Antibody mutations against a bacterial PDZ domain

Target, a PDZ domain-containing protein from Acidipila sp. EB88: MAEFFGVHTRGGLLVTVVNAGSPAANAGLAAGDVIVRASNRPVNSRSALAHAIRIGKGDAIPLAVLRDHREFILTLLPEKRKKF

Starting antibody Fv, heavy chain (HC) and light chain (LC): VH: EVQLVQSGAEVKKPGESLNISCKASGYNFTLYGIAWVRQLPGKGLEWMGIIQALFDFIRYSPSFQGQVTISADKSISTAYLQWRSLKASDSAVYYCARSLGPSGGKYLWGRGTLVTVSS VL: QSVLTQPPSVSGAPGQRVTISCAGSSSKIGGGNNVYWYQQLPGTAPKLLIYGSSNRASGVPDRFSGSKSGTSASLAITGLQAEDEADYYCQSYDYKSVGVLVFGTGTKVTVL

A model of the two together, with the target as the first chain:
Amino acid sequence: MAEFFGVHTRGGLLVTVVNAGSPAANAGLAAGDVIVRASNRPVNSRSALAHAIRIGKGDAIPLAVLRDHREFILTLLPEKRKKF
Amino acid sequence: EVQLVQSGAEVKKPGESLNISCKASGYNFTLYGIAWVRQLPGKGLEWMGIIQALFDFIRYSPSFQGQVTISADKSISTAYLQWRSLKASDSAVYYCARSLGPSGGKYLWGRGTLVTVSS
Amino acid sequence: QSVLTQPPSVSGAPGQRVTISCAGSSSKIGGGNNVYWYQQLPGTAPKLLIYGSSNRASGVPDRFSGSKSGTSASLAITGLQAEDEADYYCQSYDYKSVGVLVFGTGTKVTVL
């Protein structure tokens, strides 16, 4: 969730900033991408994406994104929590 | 343990077909991509393409579009690389790798399949 | 042209530092693209060494470090050891080449 900033749009979640070295950056997410699905469910808000991540329980989340009028499938791998 | 087990070495003649495989275990196959990478004898690594099986998403490098077919069978967590008609120039090691997508990295590599095509 | 340029070889004595450059363009390394590094020991498959331009993969010793500046990336190996003798490849996404990942030309590290 702090991996990138995104803005709700009619067509999905527009990515505005991707933090360097983040799980989003490792998945190849880029500013200007529009996330349209997560785990094959429609997404247009940060809360919808956060819900998909919670259901996945830290496992990989396939994202469908629009880039240059093409659909790409990226795998978001949430960072595992460090042990105490 | 996450593993990619590739099919064994192949010795073929020009004009023959070939299907080599990459079986994934230790993770949910449908959540990641599988990329294919060629390494010609004594040469570097060449990205060939990727499949994400959950969505039937396939992307080829322009250099390999139409030269090979990438596919997957979700029910057995296996990706395939196929030739309709092999050429001697196809002799190489072919790696599969678990991938985060066509613009993502962090590859986890299989051991490779040696393909030898000779007349 | 879909390659990242690396020197063909570098060498060093045990304990020394070597660096491997990976030169690209704004479509490959510039513009926030991540750079990945892989080690390929003789006769084996590549292994992930560095991801996200500067993060070490699990189990990779501290003597390996990655960095990126402008359209170039670098892998440094300090305290060079005999087992570091291998081929090293950088990798990055090339937006110009229809969304494909590209590998560097490869660098052979020789331990003297």

The site spans the target's strand residues Pro62 and Phe72 to Thr75, helix residues Ala25 to Ala27, and nearby loops. Antibody residues are marked HC or LC and numbered sequentially along each chain; unmarked residues are the target's. Every structure and binding effect here is computed, not measured. Each candidate is made from and compared with the reference, the best design so far.

1. What do HC F55Y and LC Y95F do to the starting design? Prediction: The candidate ranks lower. In the reference, HC Phe55 in CDR-H2 rests on Pro62 and Ile73, while LC Tyr95 in CDR-L3 grazes Ala30. One ring gains a hydroxyl and the other loses one, but the model cannot place the candidate reliably, so the cause is unclear.

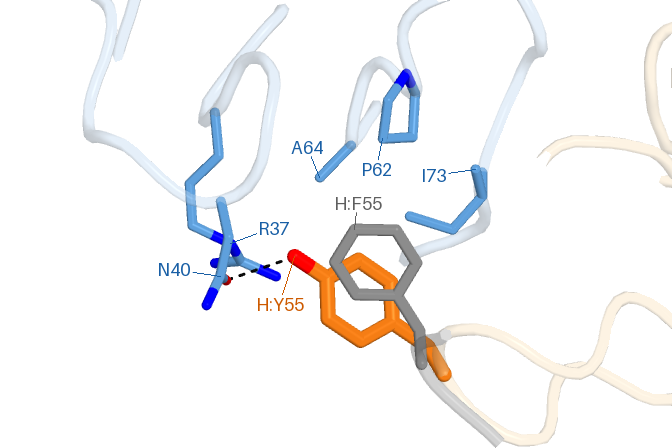
HC F55Y near Arg37, Pro62 and Ile73, with the old side chain gray, the new one orange and target residues blue. Dashes in these pictures mark polar contacts in a single prediction; a bond that most other predictions lack is treated as absent in the text.

2. How does HC Y32L, in CDR-H1, fare? Prediction: Predicted affinity decreases sharply, and no dependable binding arrangement emerges. HC Tyr32 lies against Ala60, Thr75 and Leu77. Leucine is also hydrophobic, but probably cannot replace the broad ring and its hydroxyl across these three residues.

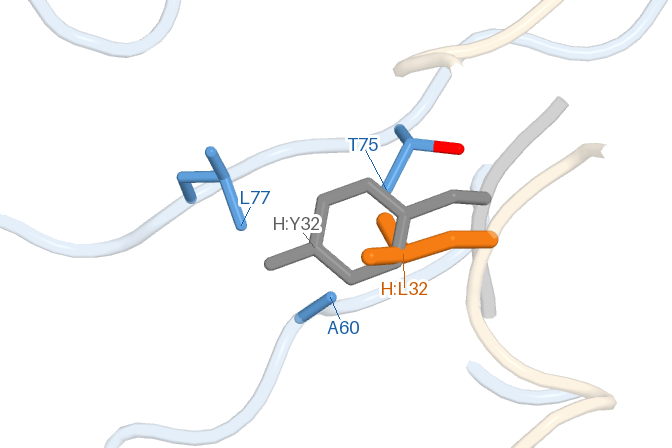
HC Y32L beside Ala60, Thr75 and Leu77.

3. What follows from HC L31P, HC L54I and LC Y93T? Prediction: This is a much poorer predicted binder, with an uncertain placement. HC Leu31 touches Ala60 and Pro62 and makes a backbone hydrogen bond to Thr75; proline could distort that backbone. LC Tyr93 hydrogen-bonds to Arg67, which the shorter threonine may not reach. HC Leu54 only brushes Pro62. The three effects cannot be separated.

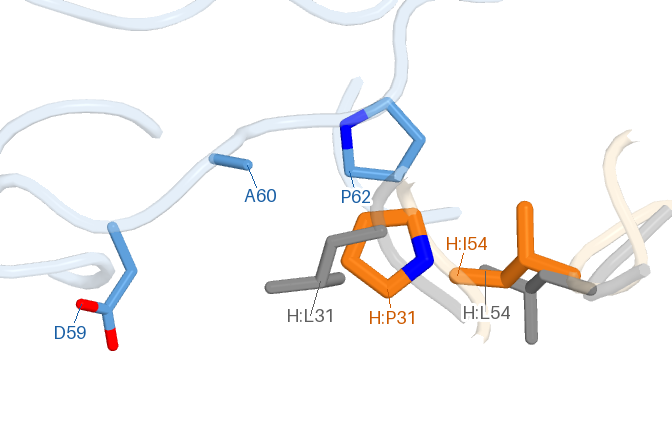
HC L31P and HC L54I near Asp59, Ala60 and Pro62.

4. What about HC G33D, HC G104D and LC Y51F? Prediction: The candidate is far less likely to bind, by the model, which settles on no trustworthy complex. HC Gly33 lies near Thr75, HC Gly104 skirts Asn26 to Gly28, and LC Tyr51, in the framework, contacts Asn26. The aspartates may force bulk and charge into tight spaces, though the lost hydroxyl could also matter.

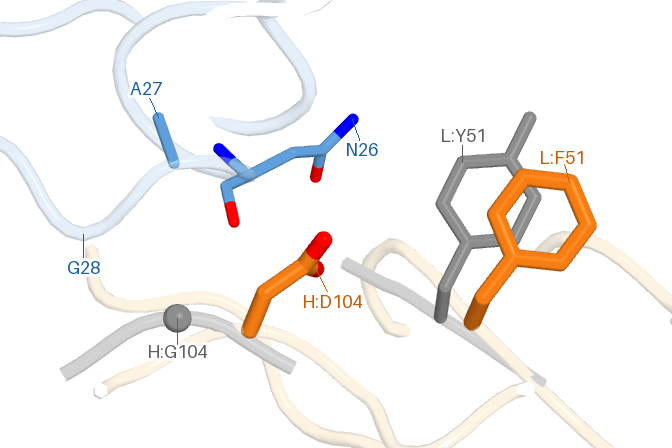
HC G104D and LC Y51F by Asn26, Ala27 and Gly28.

5. How do HC S103N and HC K106Q, both in CDR-H3, compare? Prediction: Predicted affinity decreases. HC Ser103 hydrogen-bonds to Arg67 and the Gly28 backbone, whereas asparagine makes only glancing contacts. HC Gln106 gives up the lysine's contact with Asn26, and the bond from LC Tyr93 to Arg67 also disappears. New contacts with Phe84 apparently do not make up for these losses.

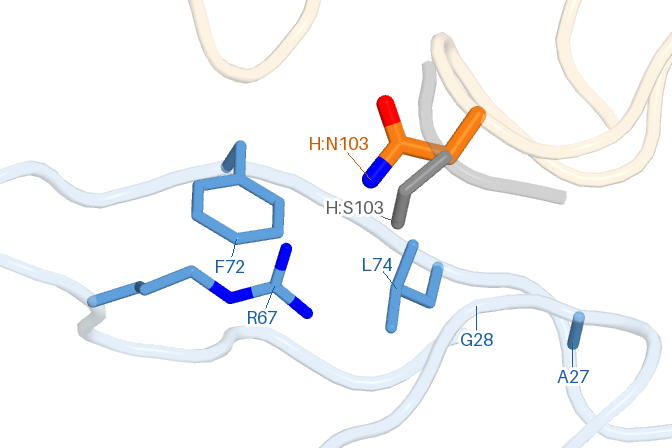
HC S103N among Ala27, Gly28, Arg67 and Phe72.

6. What comes of HC G33P, HC D56S and LC G31A? Prediction: The candidate is a better predicted binder and becomes the reference. Direct contacts do not explain it: HC Pro33 skims Thr75 as glycine did, and the other two positions have no lasting contact before or after. Proline and alanine may stiffen their loops. Nearby, HC Leu54 gains Ser39 and HC Phe55 gains Arg37, while HC Leu31 trades Ala60 for Asp59 and loses its bond to Thr75.

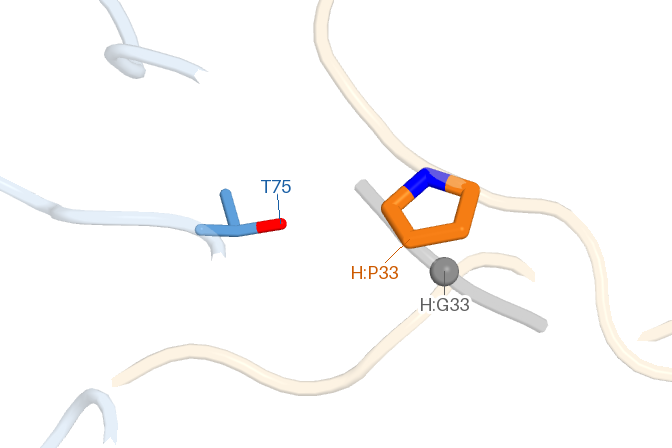
HC G33P next to Thr75.

7. What happens with HC Y32F and HC F55V? Prediction: The candidate ranks far lower, and its position on the target is unresolved. HC Phe55 now covers Arg37, Pro62, Leu63, Ala64 and Ile73, probably too wide a patch for valine. HC Phe32 keeps a ring for Ala60, Thr75 and Leu77 but lacks the hydroxyl, which may contribute too.

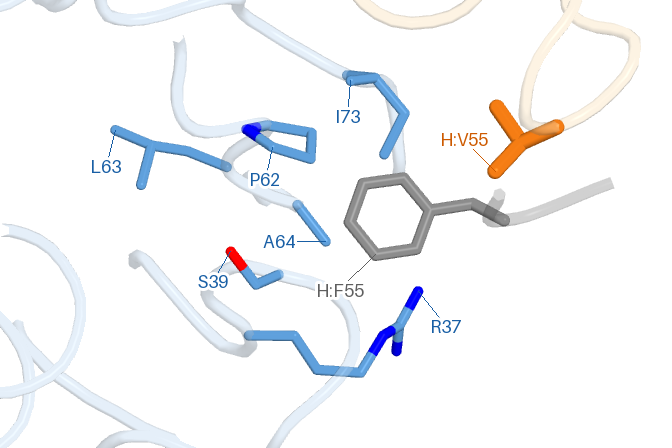
HC F55V facing Arg37, Pro62, Leu63, Ala64 and Ile73.

8. Where do HC Q52E and HC F57L leave the design? Prediction: It is much less likely to bind, by the model, and yields no reliable complex. In CDR-H2, HC Gln52 leans on Ile73, and HC Phe57 on both Phe72 and Ile73. A charge beside this hydrophobic strand and the loss of an aromatic partner are each plausible causes.

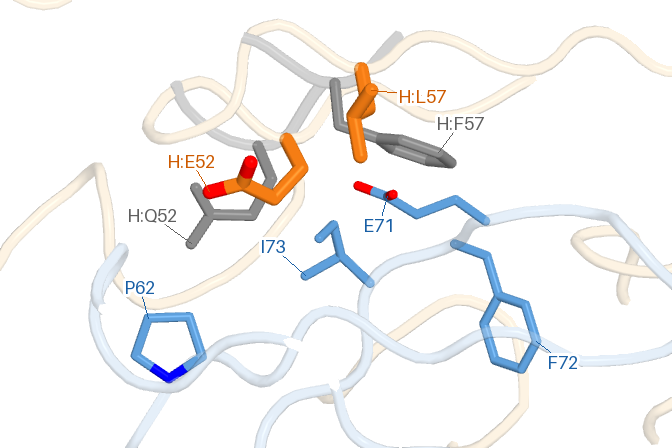
HC F57L and HC Q52E near Glu71, Phe72 and Ile73.

9. What does LC G99N do in CDR-L3? Prediction: Predicted affinity increases, making this the new reference. Glycine only grazes Phe72, whereas LC Asn99 fits against Phe72 and Ile73 and hydrogen-bonds to the Ile73 backbone. Its small amide seems well suited to a strand that offers both hydrophobic side chains and an available backbone group.

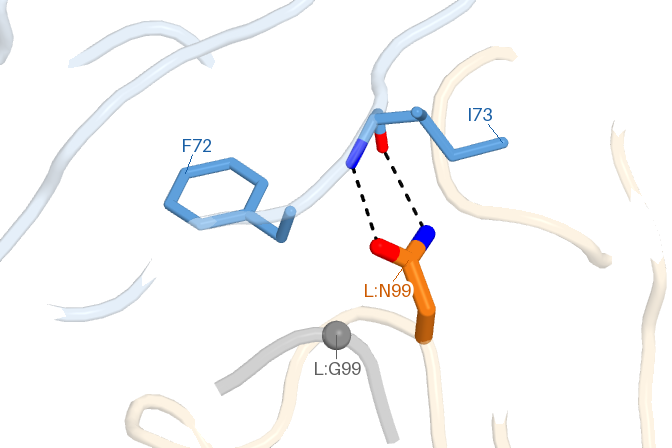
LC G99N alongside Phe72 and Ile73.

10. How do HC L54S, HC R59K and LC V98L perform? Prediction: The result is a poorer predicted binder. HC Leu54 sits on Ser39, Asn40 and Pro62, while serine hardly reaches the last two, a likely cost. HC Lys59 preserves the arginine's hydrogen bond to the Glu71 backbone, and LC Leu98 adds Arg67 to its Phe72 contact. A backbone bond that the reference makes between HC Pro102 and Thr75 is lost.

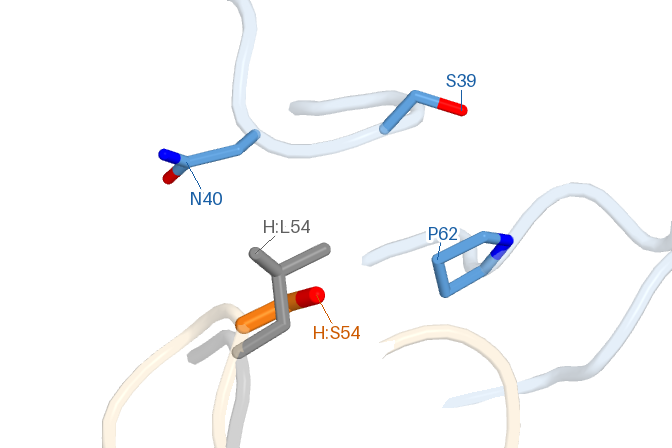
HC L54S by Ser39, Asn40 and Pro62.

11. What is the effect of HC P33A with HC S103Q? Prediction: The candidate ranks lower. HC Pro33 by now rests on Ile73, and alanine loosens that contact. HC Gln103, unlike the lightly engaged serine in this reference, hydrogen-bonds to Arg67 and meets Phe72. However, the antibody shifts, and HC Leu100 replaces HC Pro102 as the backbone partner of Thr75. The new contacts may come at the expense of the overall fit.

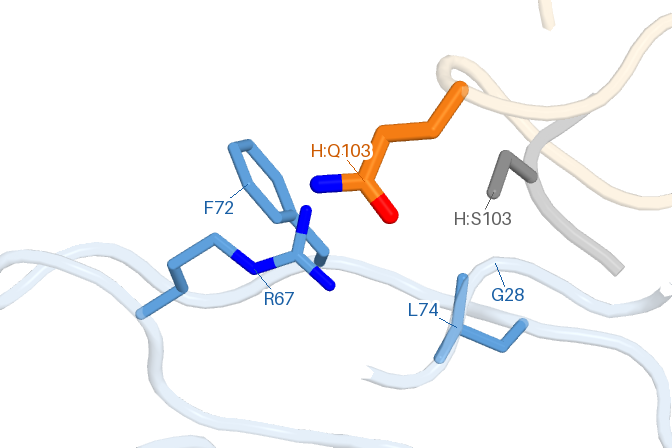
HC S103Q near Gly28, Arg67 and Phe72, with the old binder laid onto the new pose.

12. What if HC L31V is paired with LC N99W? Prediction: Predicted affinity decreases steeply. LC Trp99 contacts Arg70 and Phe72 but gives up Ile73 and the asparagine's backbone hydrogen bond. HC Val31 keeps Pro62 and swaps Asp59 for Ala60. Bonds to the Glu71 and Thr75 backbones also vanish. The bulky tryptophan is the likelier cause, though it is not tested alone.

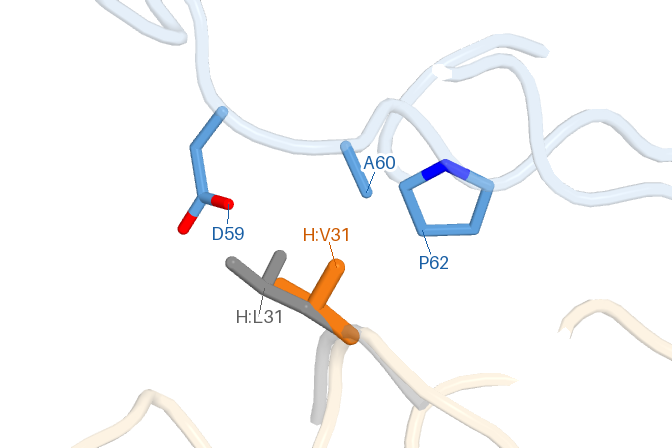
HC L31V beside Asp59, Ala60 and Pro62.

13. How do HC F55Y and LC Y95F behave in the current reference? Prediction: The ranking is essentially unchanged, and the reference stays. HC Tyr55 retains the phenylalanine's contacts and adds hydrogen bonds to the backbones of Ser39, Asn40 and Pro62. LC Phe95 keeps Arg67, adding a backbone bond to it and contact with Ala30. Lost bonds to Glu71 and Thr75 may offset these gains. The same pair ranks lower in candidate 1, so its effect depends on the surrounding design.

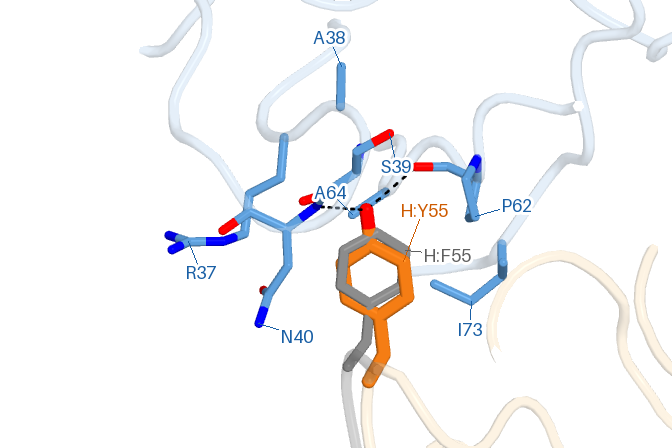
HC F55Y among Arg37, Ser39, Asn40, Pro62 and Ile73.

14. What do LC K96Y and LC V98P bring to CDR-L3? Prediction: The candidate is more likely to bind, by the model, and takes over as the reference. LC Lys96 hovers near the like-charged Arg70, whereas the neutral tyrosine settles against Asp68. LC Pro98 keeps the valine's Phe72 contact and may steady the loop. Elsewhere, HC Pro102 trades Ala27 for Leu74, HC Lys106 reaches Leu77, and LC Asn34 bonds to the Ala25 backbone.

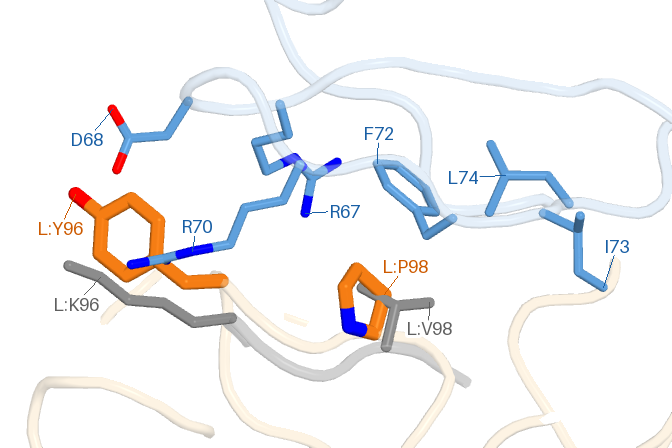
LC V98P and LC K96Y near Asp68, Arg70 and Phe72.

15. What results from HC F57W, HC S103L and LC P98E? Prediction: This candidate ranks much lower. HC Trp57 still covers Phe72 and Ile73 and adds a bond to the Glu71 backbone. HC Leu103 meets Gly28 and Leu74, possibly displacing HC Pro102, which loses Leu74. LC Glu98 abandons Phe72, as might be expected when a charge replaces a nonpolar ring. Any of the three could contribute.

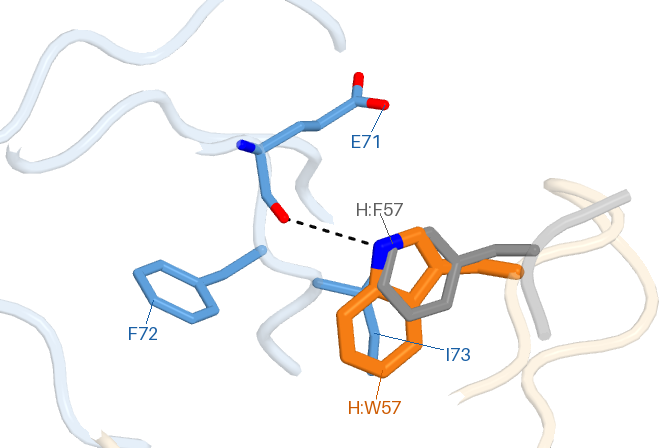
HC F57W against Glu71, Phe72 and Ile73.

16. What about HC L31R together with HC F55W? Prediction: Predicted affinity holds about level, so the reference is kept. HC Arg31 stays on Asp59, leaves Pro62 and hydrogen-bonds to the Ala60 backbone. HC Trp55 covers much the same patch as phenylalanine and bonds to the Ser39 backbone, while HC Pro33 loses Ile73. Both positions appear to have room for larger side chains, without a net benefit.

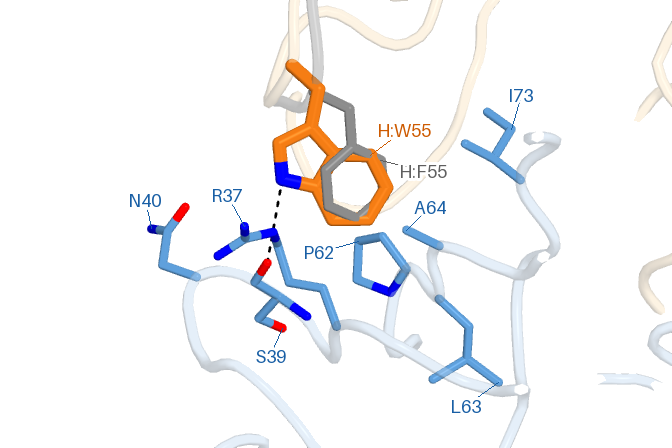
HC F55W over Arg37, Ser39, Pro62 and Ile73.

17. How does LC P98A fare? Prediction: It is a poorer predicted binder. Alanine still touches Phe72, but the contacts with Leu74, Leu77 and the Ala25 backbone gained in candidate 14 all disappear. This suggests that proline's constrained backbone helps position the wider interface.

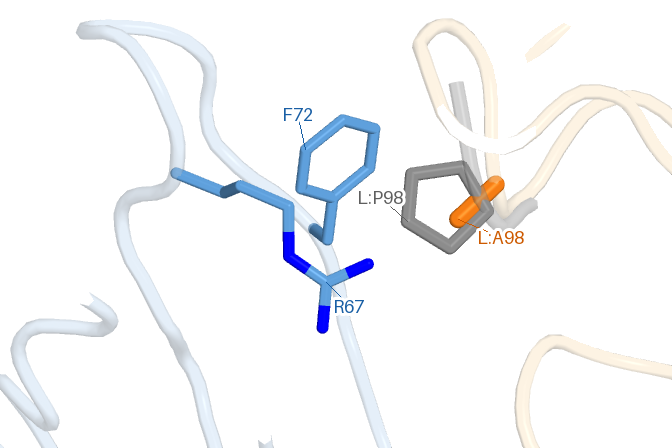
LC P98A beside Arg67 and Phe72.

Candidate 14 is the best design overall, a far better predicted binder than the start, with a confidently modelled interface. It carries HC G33P and D56S, and LC G31A, K96Y, V98P and G99N.

Final sequence: VH: EVQLVQSGAEVKKPGESLNISCKASGYNFTLYPIAWVRQLPGKGLEWMGIIQALFSFIRYSPSFQGQVTISADKSISTAYLQWRSLKASDSAVYYCARSLGPSGGKYLWGRGTLVTVSS VL: QSVLTQPPSVSGAPGQRVTISCAGSSSKIGAGNNVYWYQQLPGTAPKLLIYGSSNRASGVPDRFSGSKSGTSASLAITGLQAEDEADYYCQSYDYYSPNVLVFGTGTKVTVL

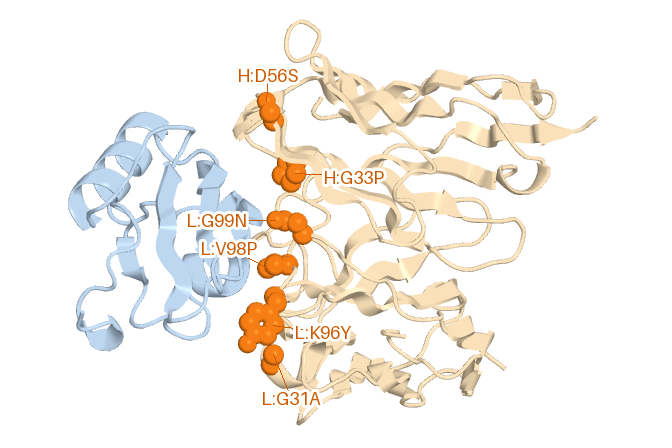
The final complex, with the target pale blue, the binder pale orange and side chains that differ from the start as orange spheres.

What does this target want from a binder? The predictions favor close coverage of Phe72 and Ile73, using an aromatic ring at HC 57, neutral glutamine at HC 52, and prolines at HC 33 and LC 98. A small amide at LC 99 adds a hydrogen bond to the strand's backbone. Single mutations directly support LC Asn99 and LC Pro98, as well as HC Tyr32 against Ala60, Thr75 and Leu77; the other preferences are inferred from combinations.

Around Pro62, the model favors an aromatic ring at HC 55 with leucine beside it at HC 54. The interface is completed by HC Pro102 on Leu74 and Thr75, LC Asn34 bonding to the helix backbone at Ala25 and Asn26, and LC Tyr95 and LC Tyr96 on Arg67 and Asp68.

The predictions argue against replacing the aromatics at HC 32, 55 or 57 with aliphatic residues, enlarging HC Ser103 or LC Asn99, and placing acidic side chains at HC 33, 52 or 104 or LC 98. Extra hydrogen bonds alone do not assure higher predicted affinity, since contacts elsewhere can be lost in exchange.